The target is a winged helix-turn-helix transcriptional regulator from Halosimplex.

Target sequence: MSADDEVESVATLLADDTVRCLLLATREGPLSAAEIADRCGVSETTVYRRIEDLAARDLVVEHTELDDGGHHSTYEATLDRVTVDVTDDGFEVAVERRDSMADAFTRLIEDL

Starting binder sequence: SLDEIEESAEIYFEAKLPKHEERLEELEEELANTKSPKEARKLERQIKVVRRRMAFYEDKREEARELAKEKRKELEEAAKQ

Folding the sequences together gives this model.
Amino acid sequence: MSADDEVESVATLLADDTVRCLLLATREGPLSAAEIADRCGVSETTVYRRIEDLAARDLVVEHTELDDGGHHSTYEATLDRVTVDVTDDGFEVAVERRDSMADAFTRLIEDL
Amino acid sequence: SLDEIEESAEIYFEAKLPKHEERLEELEEELANTKSPKEARKLERQIKVVRRRMAFYEDKREEARELAKEKRKELEEAAKQ
Repeated sequence: MSADDEVESVATLLADDTVRCLLLATREGPLSAAEIADRCGVSETTVYRRIEDLAARDLVVEHTELDDGGHHSTYEATLDRVTVDVTDDGFEVAVERRDSMADAFTRLIEDL
Repeated sequence: SLDEIEESAEIYFEAKLPKHEERLEELEEELANTKSPKEARKLERQIKVVRRRMAFYEDKREEARELAKEKRKELEEAAKQ
């Protein structure tokens, strides 16, 4: 993927109202697709499509949670910062992700 | 070190859970004072989300604590060898 294609891809994602709402709504903790749909005023089908777009870029993580009805998925955004530079060689985009710290401690302990 | 990881985990979870507890209290107070059935249903959905998030972080904290206990035993046993 060229630098111009990456800038366009990230810009297109952030231009979507549902994506921005999803990113903000999940910053304080994971939400199910139904909860995101309710919060953002869109259908679950729309939410799943945006989750697929975000997951393709590692901008969302999925958690499996247990409730009275069995297992269900919740989603947490990992996007922390997007930086776009205009350089002599064109546009350069950098995407910084934050770890889901809730899961990171388990991995750190296992790796000792 | 394992001690550093455990300390960091406790700090992280101690920041997350009280924040959600405060939010839950705020929502429950609003619900008690709300006369509109429509607004009450919205608040109940928000309360359900906050409770689920609290359960998520509580489960992750306990998972980390249990794994740290297991790892500590392994490290102590290895040090004896």

Structures and binding effects alike are computed here; none of them has been measured.

Binding after Ala64Val and Leu67Lys is predicted to be about the same, so the starting design remains the working design. Both residues sit on binder helix 2. Ala64 hardly meets the target, whereas Val64 touches target Phe105, a contact that binder Phe13 gives up. Leu67 lies against target Thr106, Ile109 and Glu110; Lys67 keeps the first two and forms a salt bridge with Glu110. The new charge pairing is probably offset by the lost nonpolar contact.

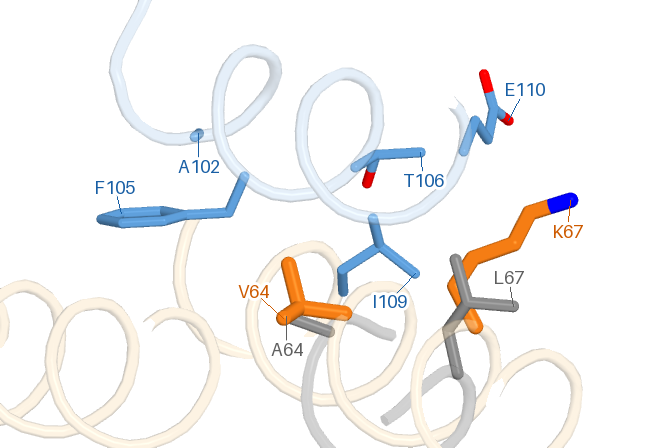
Close-up of Leu67Lys and Ala64Val with target Phe105, Thr106, Ile109 and Glu110; old side chains are gray, new ones orange and target residues blue. Here and below, any dashes link polar atoms that lie close in one sampled model; only those that persist from model to model count as bonds in the text.

Carrying Phe56Tyr and Lys60Arg, both on helix 2, the binder is predicted to be improved in binding relative to the working design, and it replaces it. The modelled pose shifts. Phe56 touches target Pro30, His63, Glu65 and Ala102; Tyr56 instead lies against Arg98 and hydrogen-bonds to the backbone of Asp99. Lys60 contacts Ala102 and pairs with Asp103, while Arg60 keeps only the Ala102 contact. On helix 1, Tyr12 and Lys16 both gain bonds to target Asp99. The tyrosine hydroxyl, which phenylalanine lacks, plausibly suits this polar loop, but the two mutations are not separated.

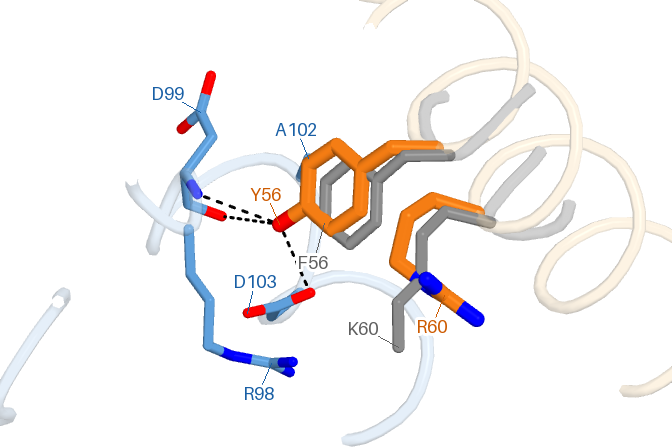
Close-up of Phe56Tyr and Lys60Arg, with the old binder laid onto the new pose, near target Arg98, Asp99, Ala102 and Asp103.

With Arg53Lys and Tyr56Glu, the association of this binder with the target is predicted to deteriorate, and the working design stays. On helix 2, Arg53 hydrogen-bonds to the backbone of target Arg97, and Lys53 does the same. Tyr56 loses its contacts with Arg98 and Asp99, and Glu56 ends up near target Asp80. Two negative charges close together are a likely reason for the loss, which points to position 56 rather than 53.

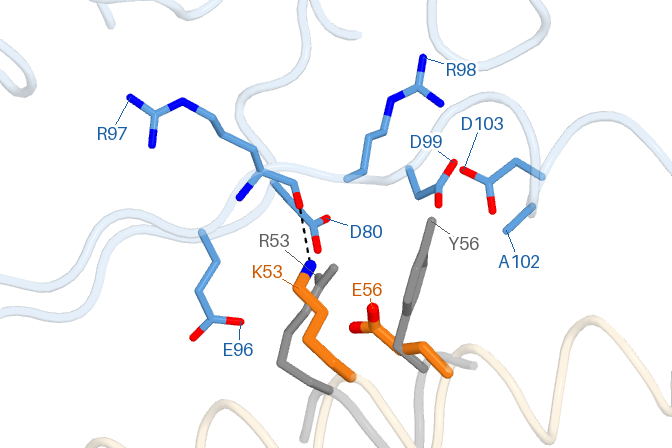
Close-up of Arg53Lys and Tyr56Glu with target residues including Asp80, Arg97, Arg98 and Asp99.

Leu2Trp, Lys16His and Tyr57Phe, when placed together in the working design, are predicted to shift binding to the target very unfavorably, and none is kept. In the working design, Leu2 on helix 1 rests on target Ile109 and Leu112, Lys16 on the same helix forms a salt bridge with Asp99, and Tyr57 on helix 2 hydrogen-bonds to Asp99 and touches Ala102. The mutant has no reliable modelled placement, so its contacts cannot explain the result or single out one mutation.

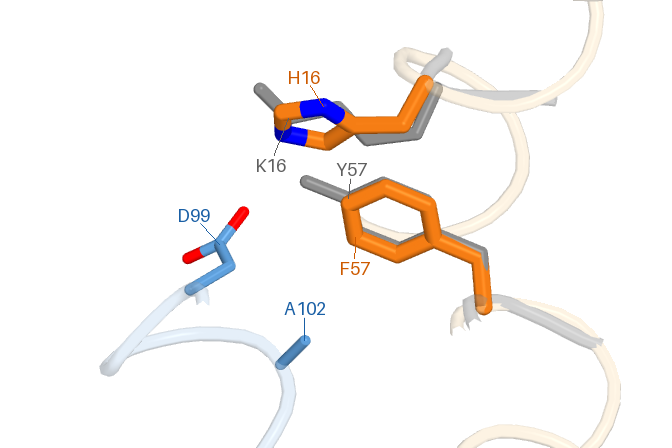
Close-up of Tyr57Phe and Lys16His, with the mutant laid onto the earlier design's pose, near target Asp99 and Ala102.

The predicted outcome of Leu2Phe and Tyr56Ala for engagement of the target is a large loss, and the working design is unchanged. Leu2 again starts from its contacts with target Ile109 and Leu112, and Tyr56 from its contact with Arg98 and its bond to the backbone of Asp99. Alanine has neither the ring nor the hydroxyl to replace the latter, a probable part of the problem. Here too the model gives no trustworthy placement, so the share of each mutation stays open.

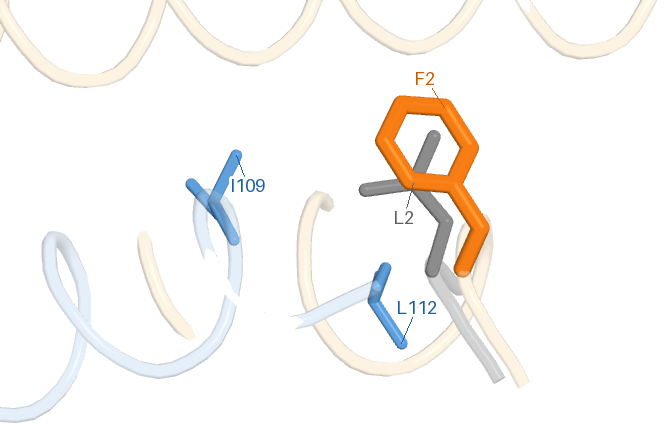
Close-up of Leu2Phe with target Ile109 and Leu112.

One would expect the Ile5Leu and Gln81Asn variant, compared with the working design, to bind the target about as tightly; the working design is retained. Ile5, on helix 1, lies against target Leu108, Ile109 and Leu112, and Leu5 touches the same three. The likely reason is that one branched, nonpolar side chain replaces another of equal size. Residue 81, in the loop at the end of the chain, has no steady target contact in either form.

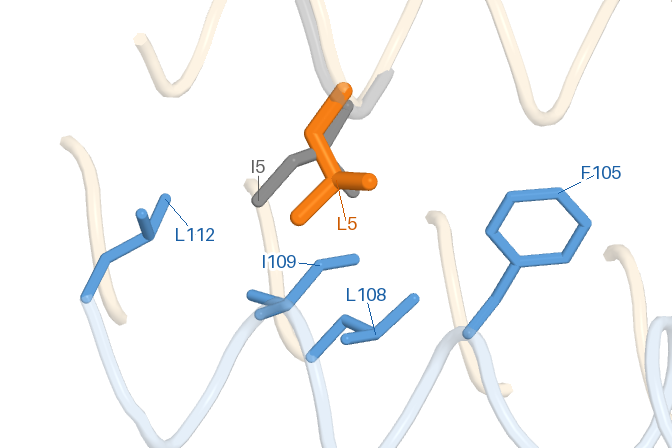
Close-up of Ile5Leu with target Phe105, Leu108, Ile109 and Leu112.

Binding after Arg45Gln and Glu63Asp is predicted to be much weaker, and the working design carries on without them. Arg45, on helix 2, forms salt bridges with target Asp85 and Glu92; Gln45 has no steady contact. Residue 63, also on helix 2, is only marginally near target Thr106 before and after. The pose moves, and Tyr12 and Lys16 lose their bonds to Asp99. Glutamine's missing positive charge is the probable cause, since this patch of the target is acidic.

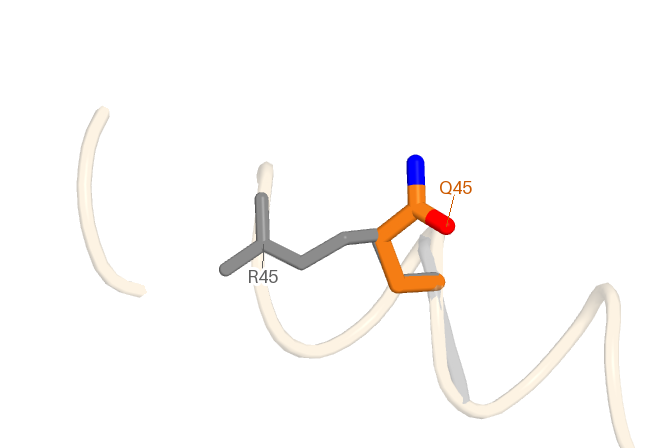
Close-up of Arg45Gln, with the old binder laid onto the new pose; no target residue is close enough to be drawn.

Carrying Ser8Ala, Val49Arg and Ala64Val, the binder is predicted to be improved in binding relative to the working design, and all three mutations are carried forward. On helix 1, residue 8 stays at the edge of contact with target Phe105. On helix 2, Val49 touches Glu96, while Arg49 forms salt bridges with Asp85 and Glu92 and lies along Ala94. Val64 gains a contact with Phe105. Arginine's positive charge beside two acidic residues is the most visible gain, though the three mutations come as a set.

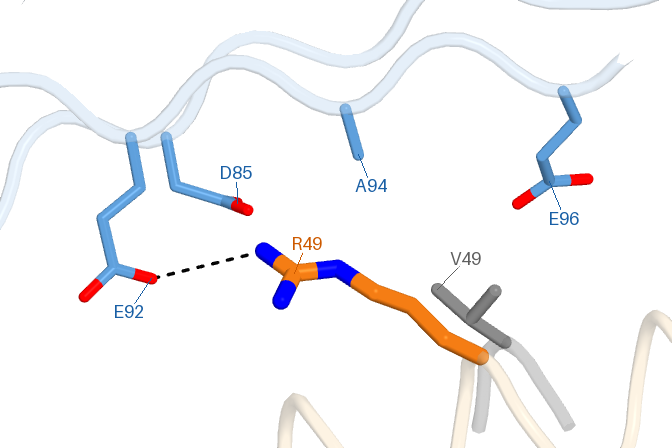
Close-up of Val49Arg with target Asp85, Glu92, Ala94 and Glu96.

With Ile5Gln and Arg52Glu, the association of this binder with the target is predicted to deteriorate badly, so neither is adopted. Gln5 keeps target Leu108 but loses Ile109 and Leu112. Arg52, on helix 2, lies against target Arg81 despite the like charge and forms a salt bridge with Glu96; Glu52 has no steady contact. Nearby, Lys38 and Arg41 also lose their contacts with target Asp88. A polar side chain among nonpolar ones and a reversed charge beside Glu96 both plausibly hurt.

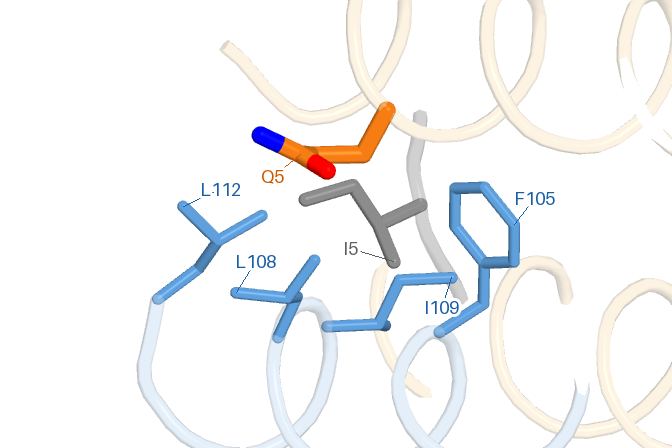
Close-up of Ile5Gln with target Phe105, Leu108, Ile109 and Leu112.

Tyr12Lys and Arg45Lys, when placed in the working design, are predicted to shift binding to the target very unfavorably, and the working design stands. Tyr12, on helix 1, hydrogen-bonds to target Asp99 and touches Met101, Ala102 and Phe105; Lys12 keeps only Met101 and Phe105. Arg45 gives up its salt bridge with Glu92 and its contacts with Asp85 and Thr87, and Lys45 finds no steady partner. The pose shifts, and Lys16 loses Asp99. Lysine has no aromatic ring to fill tyrosine's place, which probably contributes.

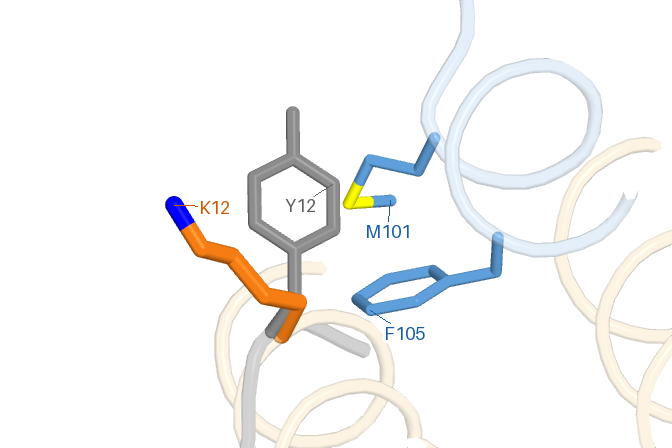
Close-up of Tyr12Lys, with the old binder laid onto the new pose, near target Met101 and Phe105.

The predicted outcome of Arg49Lys and Arg52Lys for engagement of the target is a large loss, and both arginines remain in the working design. Lys49 loses the salt bridges with target Asp85 and Glu92 and the contact with Ala94. Lys52 keeps its salt bridge with Glu96 but no longer lies against Arg81. Positive charge is conserved at both positions, so charge alone does not seem to be enough; arginine's larger, flatter end group may matter.

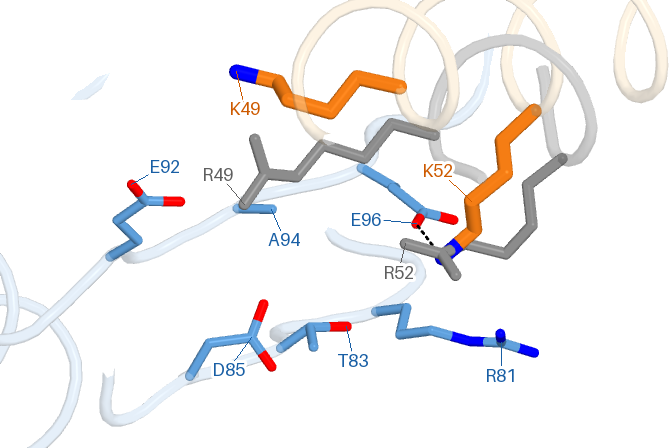
Close-up of Arg52Lys and Arg49Lys with target residues including Arg81, Asp85, Glu92 and Glu96.

One would expect the Tyr12His, Phe13Val and Tyr56Lys variant, compared with the working design, to bind the target more weakly, and it is set aside. His12 keeps the bond to target Asp99 and most of tyrosine's contacts, losing Ala102. Phe13, on helix 1, touches Ala102 and Phe105, whereas Val13 has no steady contact. Lys56 exchanges the Arg98 and Asp99 contacts for a salt bridge with Asp80. Valine is probably too small to span the gap left by phenylalanine, but the three effects are not separated.

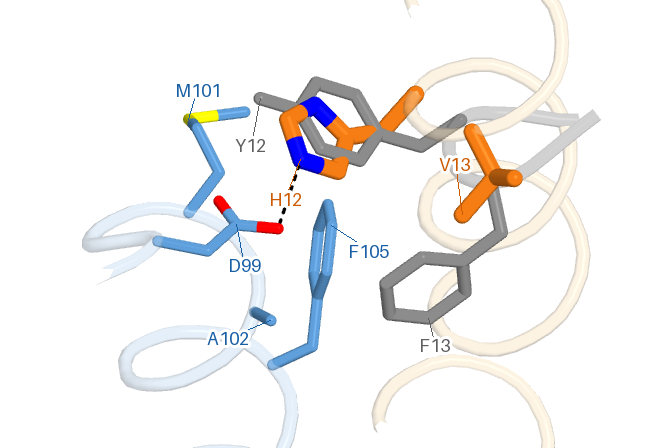
Close-up of Tyr12His and Phe13Val with target Asp99, Met101, Ala102 and Phe105.

Binding after Phe13Met and Glu63Asp is predicted to be about the same, and the working design is left as it is. Met13 touches target Ala102 and Phe105, just as Phe13 does, presumably because it is also long and nonpolar. Glu63 rests on target Thr106, and Asp63 hardly reaches it. Elsewhere Tyr56 gains a hydrogen bond to Asp103, while Lys38 and Arg45 lose contacts with Asp88 and Thr87.

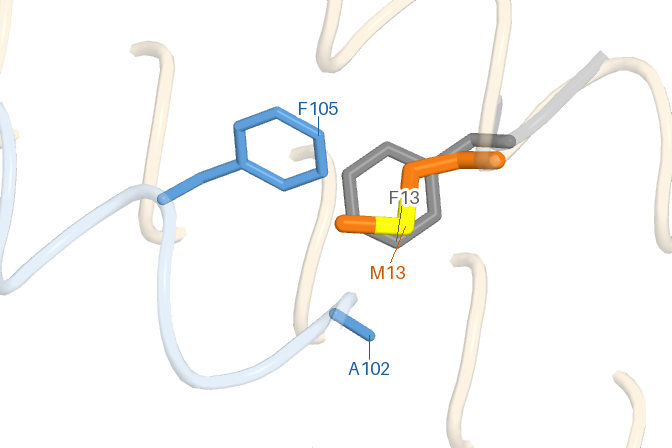
Close-up of Phe13Met with target Ala102 and Phe105.

Carrying Leu2Met, Arg45Asn and Tyr56Trp, the binder is predicted to be impaired in binding relative to the working design, which is kept. Met2 holds the same contacts with target Ile109 and Leu112. Asn45 is left with a marginal approach to Asp85 and no salt bridge. Trp56 touches Asp99, Ala102 and Asp103 but loses Arg98 and the bond to the Asp99 backbone. The uncharged Asn45 is a likely contributor, though Trp56 may share in the loss.

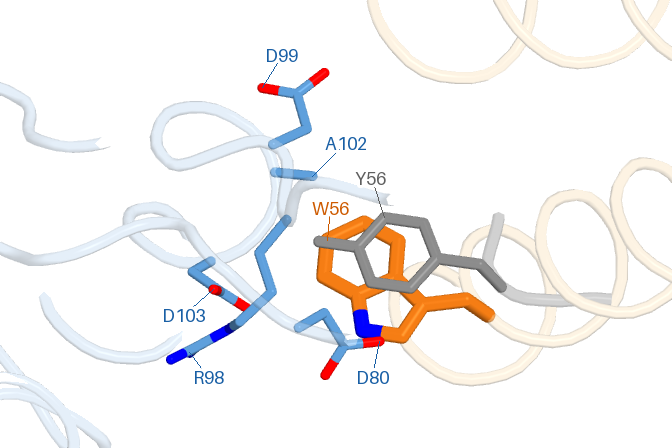
Close-up of Tyr56Trp with target residues including Arg98, Asp99, Ala102 and Asp103.

With Ala9Ser, Glu63Met and Lys71Thr, the association of this binder with the target is predicted to hold at about the same level, and the working design does not change. Ser9, on helix 1, still touches target Phe105, and Met63 barely approaches Thr106. Lys71, near the end of helix 2, contacts Ile109 and Leu112 and hydrogen-bonds to the backbone of Leu112; Thr71 retains only Ile109. Gains elsewhere, including a salt bridge from Arg60 to Asp103, may compensate.

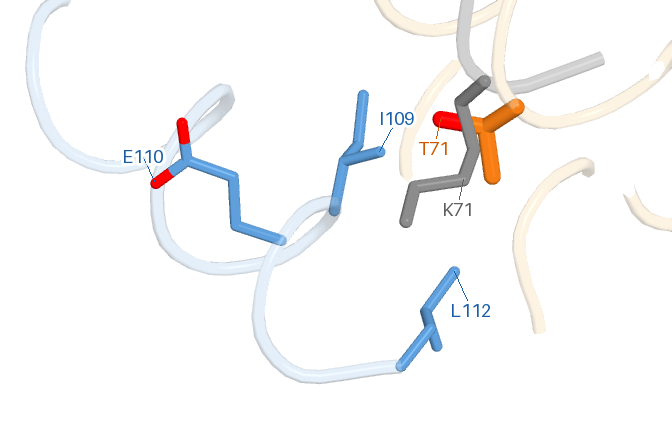
Close-up of Lys71Thr with target Ile109, Glu110 and Leu112.

Arg41Asn, Arg45Thr and Arg52His, when placed in the working design, are predicted to shift binding to the target very unfavorably, and all three arginines stay. On helix 2, Arg41 forms a salt bridge with target Asp88 and Arg45 one with Glu92; Asn41 and Thr45 have no steady contact. His52 still reaches Arg81 and Glu96 through hydrogen bonds. The loss of positive charge opposite acidic residues probably dominates, without showing which position costs most.

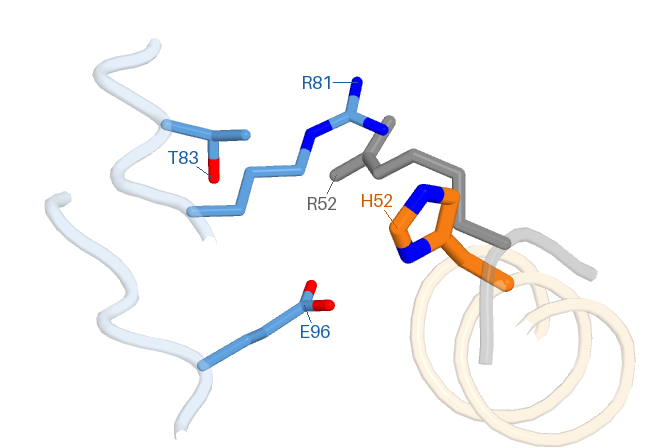
Close-up of Arg52His with target Arg81, Thr83 and Glu96.

The predicted outcome of Arg41Tyr and Arg49Phe for engagement of the target is a loss, and the working design is retained. Tyr41 loses the salt bridge with target Asp88 and comes only marginally near Asp85 and Thr87. Phe49 gives up Asp85, Glu92 and Ala94 for a contact with Glu96. Arg45 gains a salt bridge with Asp85, which evidently does not make up the difference. Uncharged aromatic rings are probably a poor match for this acidic surface.

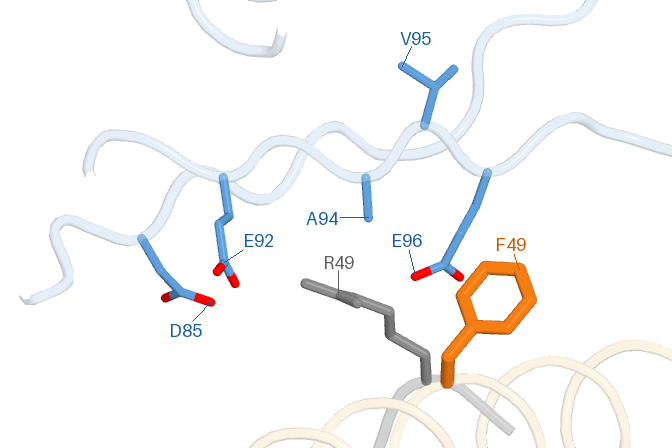
Close-up of Arg49Phe with target residues including Asp85, Glu92, Ala94 and Glu96.

One would expect the Arg53Lys and Leu67Ala variant, compared with the working design, to bind the target more tightly, and it becomes the new working design. Lys53 keeps the hydrogen bond to the backbone of target Arg97. Ala67 retains Ile109 but loses Thr106 and Glu110. Around them, Arg49 gains Glu96, Tyr56 a hydrogen bond to Asp103 and Tyr57 a contact with Ala102, while Lys38, Arg45 and Arg60 each lose one contact. The smaller alanine may let the helices settle better, but the contacts do not settle the matter.

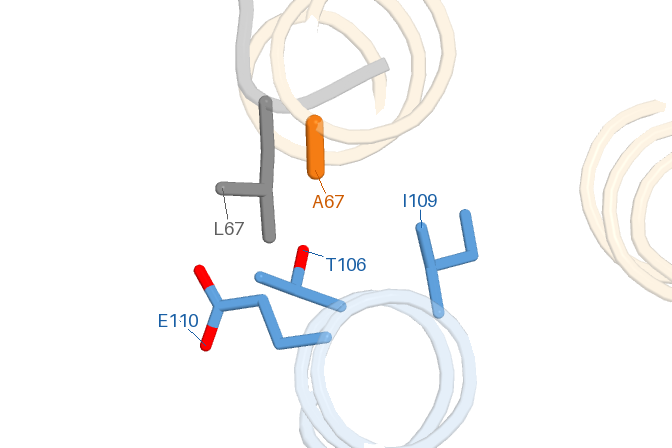
Close-up of Leu67Ala with target Thr106, Ile109 and Glu110.

This last mutant is the best design overall, and its binding is predicted to be far stronger than that of the starting design. It carries Ser8Ala, Val49Arg, Arg53Lys, Phe56Tyr, Lys60Arg, Ala64Val and Leu67Ala.

Final binder sequence: SLDEIEEAAEIYFEAKLPKHEERLEELEEELANTKSPKEARKLERQIKRVRRKMAYYEDRREEVREAAKEKRKELEEAAKQ

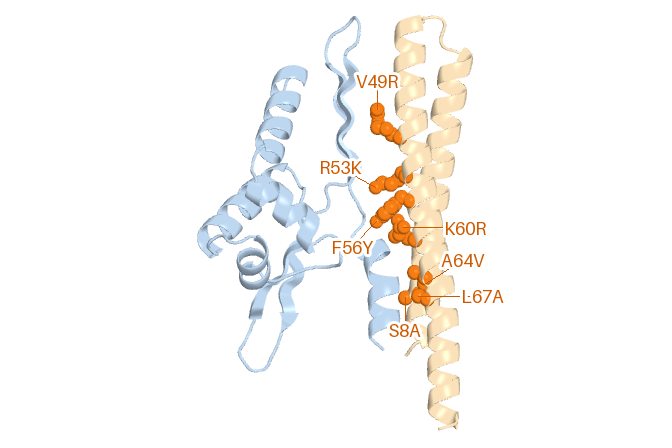
The whole final complex, with the target pale blue, the binder pale orange and the side chains that differ from the start shown as orange spheres.

Taken together, the predictions favor a binder with three kinds of surface. Against the target's acidic strands and the loop at Asp85 to Asp89, they favor arginine at positions 41, 45, 49 and 52. Every replacement tried at these four positions accompanies a loss, including lysine at 45, 49 and 52, although each came with other mutations. Against Asp99 and its neighbors, they favor tyrosine at 56: glutamate, alanine, lysine and tryptophan all appear in weaker mutants, with glutamate the clearest case. Tyr12, Lys16 and Tyr57 also meet Asp99, and changes there accompany losses too. Against Phe105, Leu108, Ile109 and Leu112, the need is for nonpolar side chains: isoleucine or leucine at 5, phenylalanine or methionine at 13, and probably leucine at 2. Positions 9, 53, 63 and 71 tolerate change, and 67 accepts lysine or alanine. What to avoid is negative charge facing the acidic patches, a polar side chain at 5, and the assumption that lysine can stand in for arginine.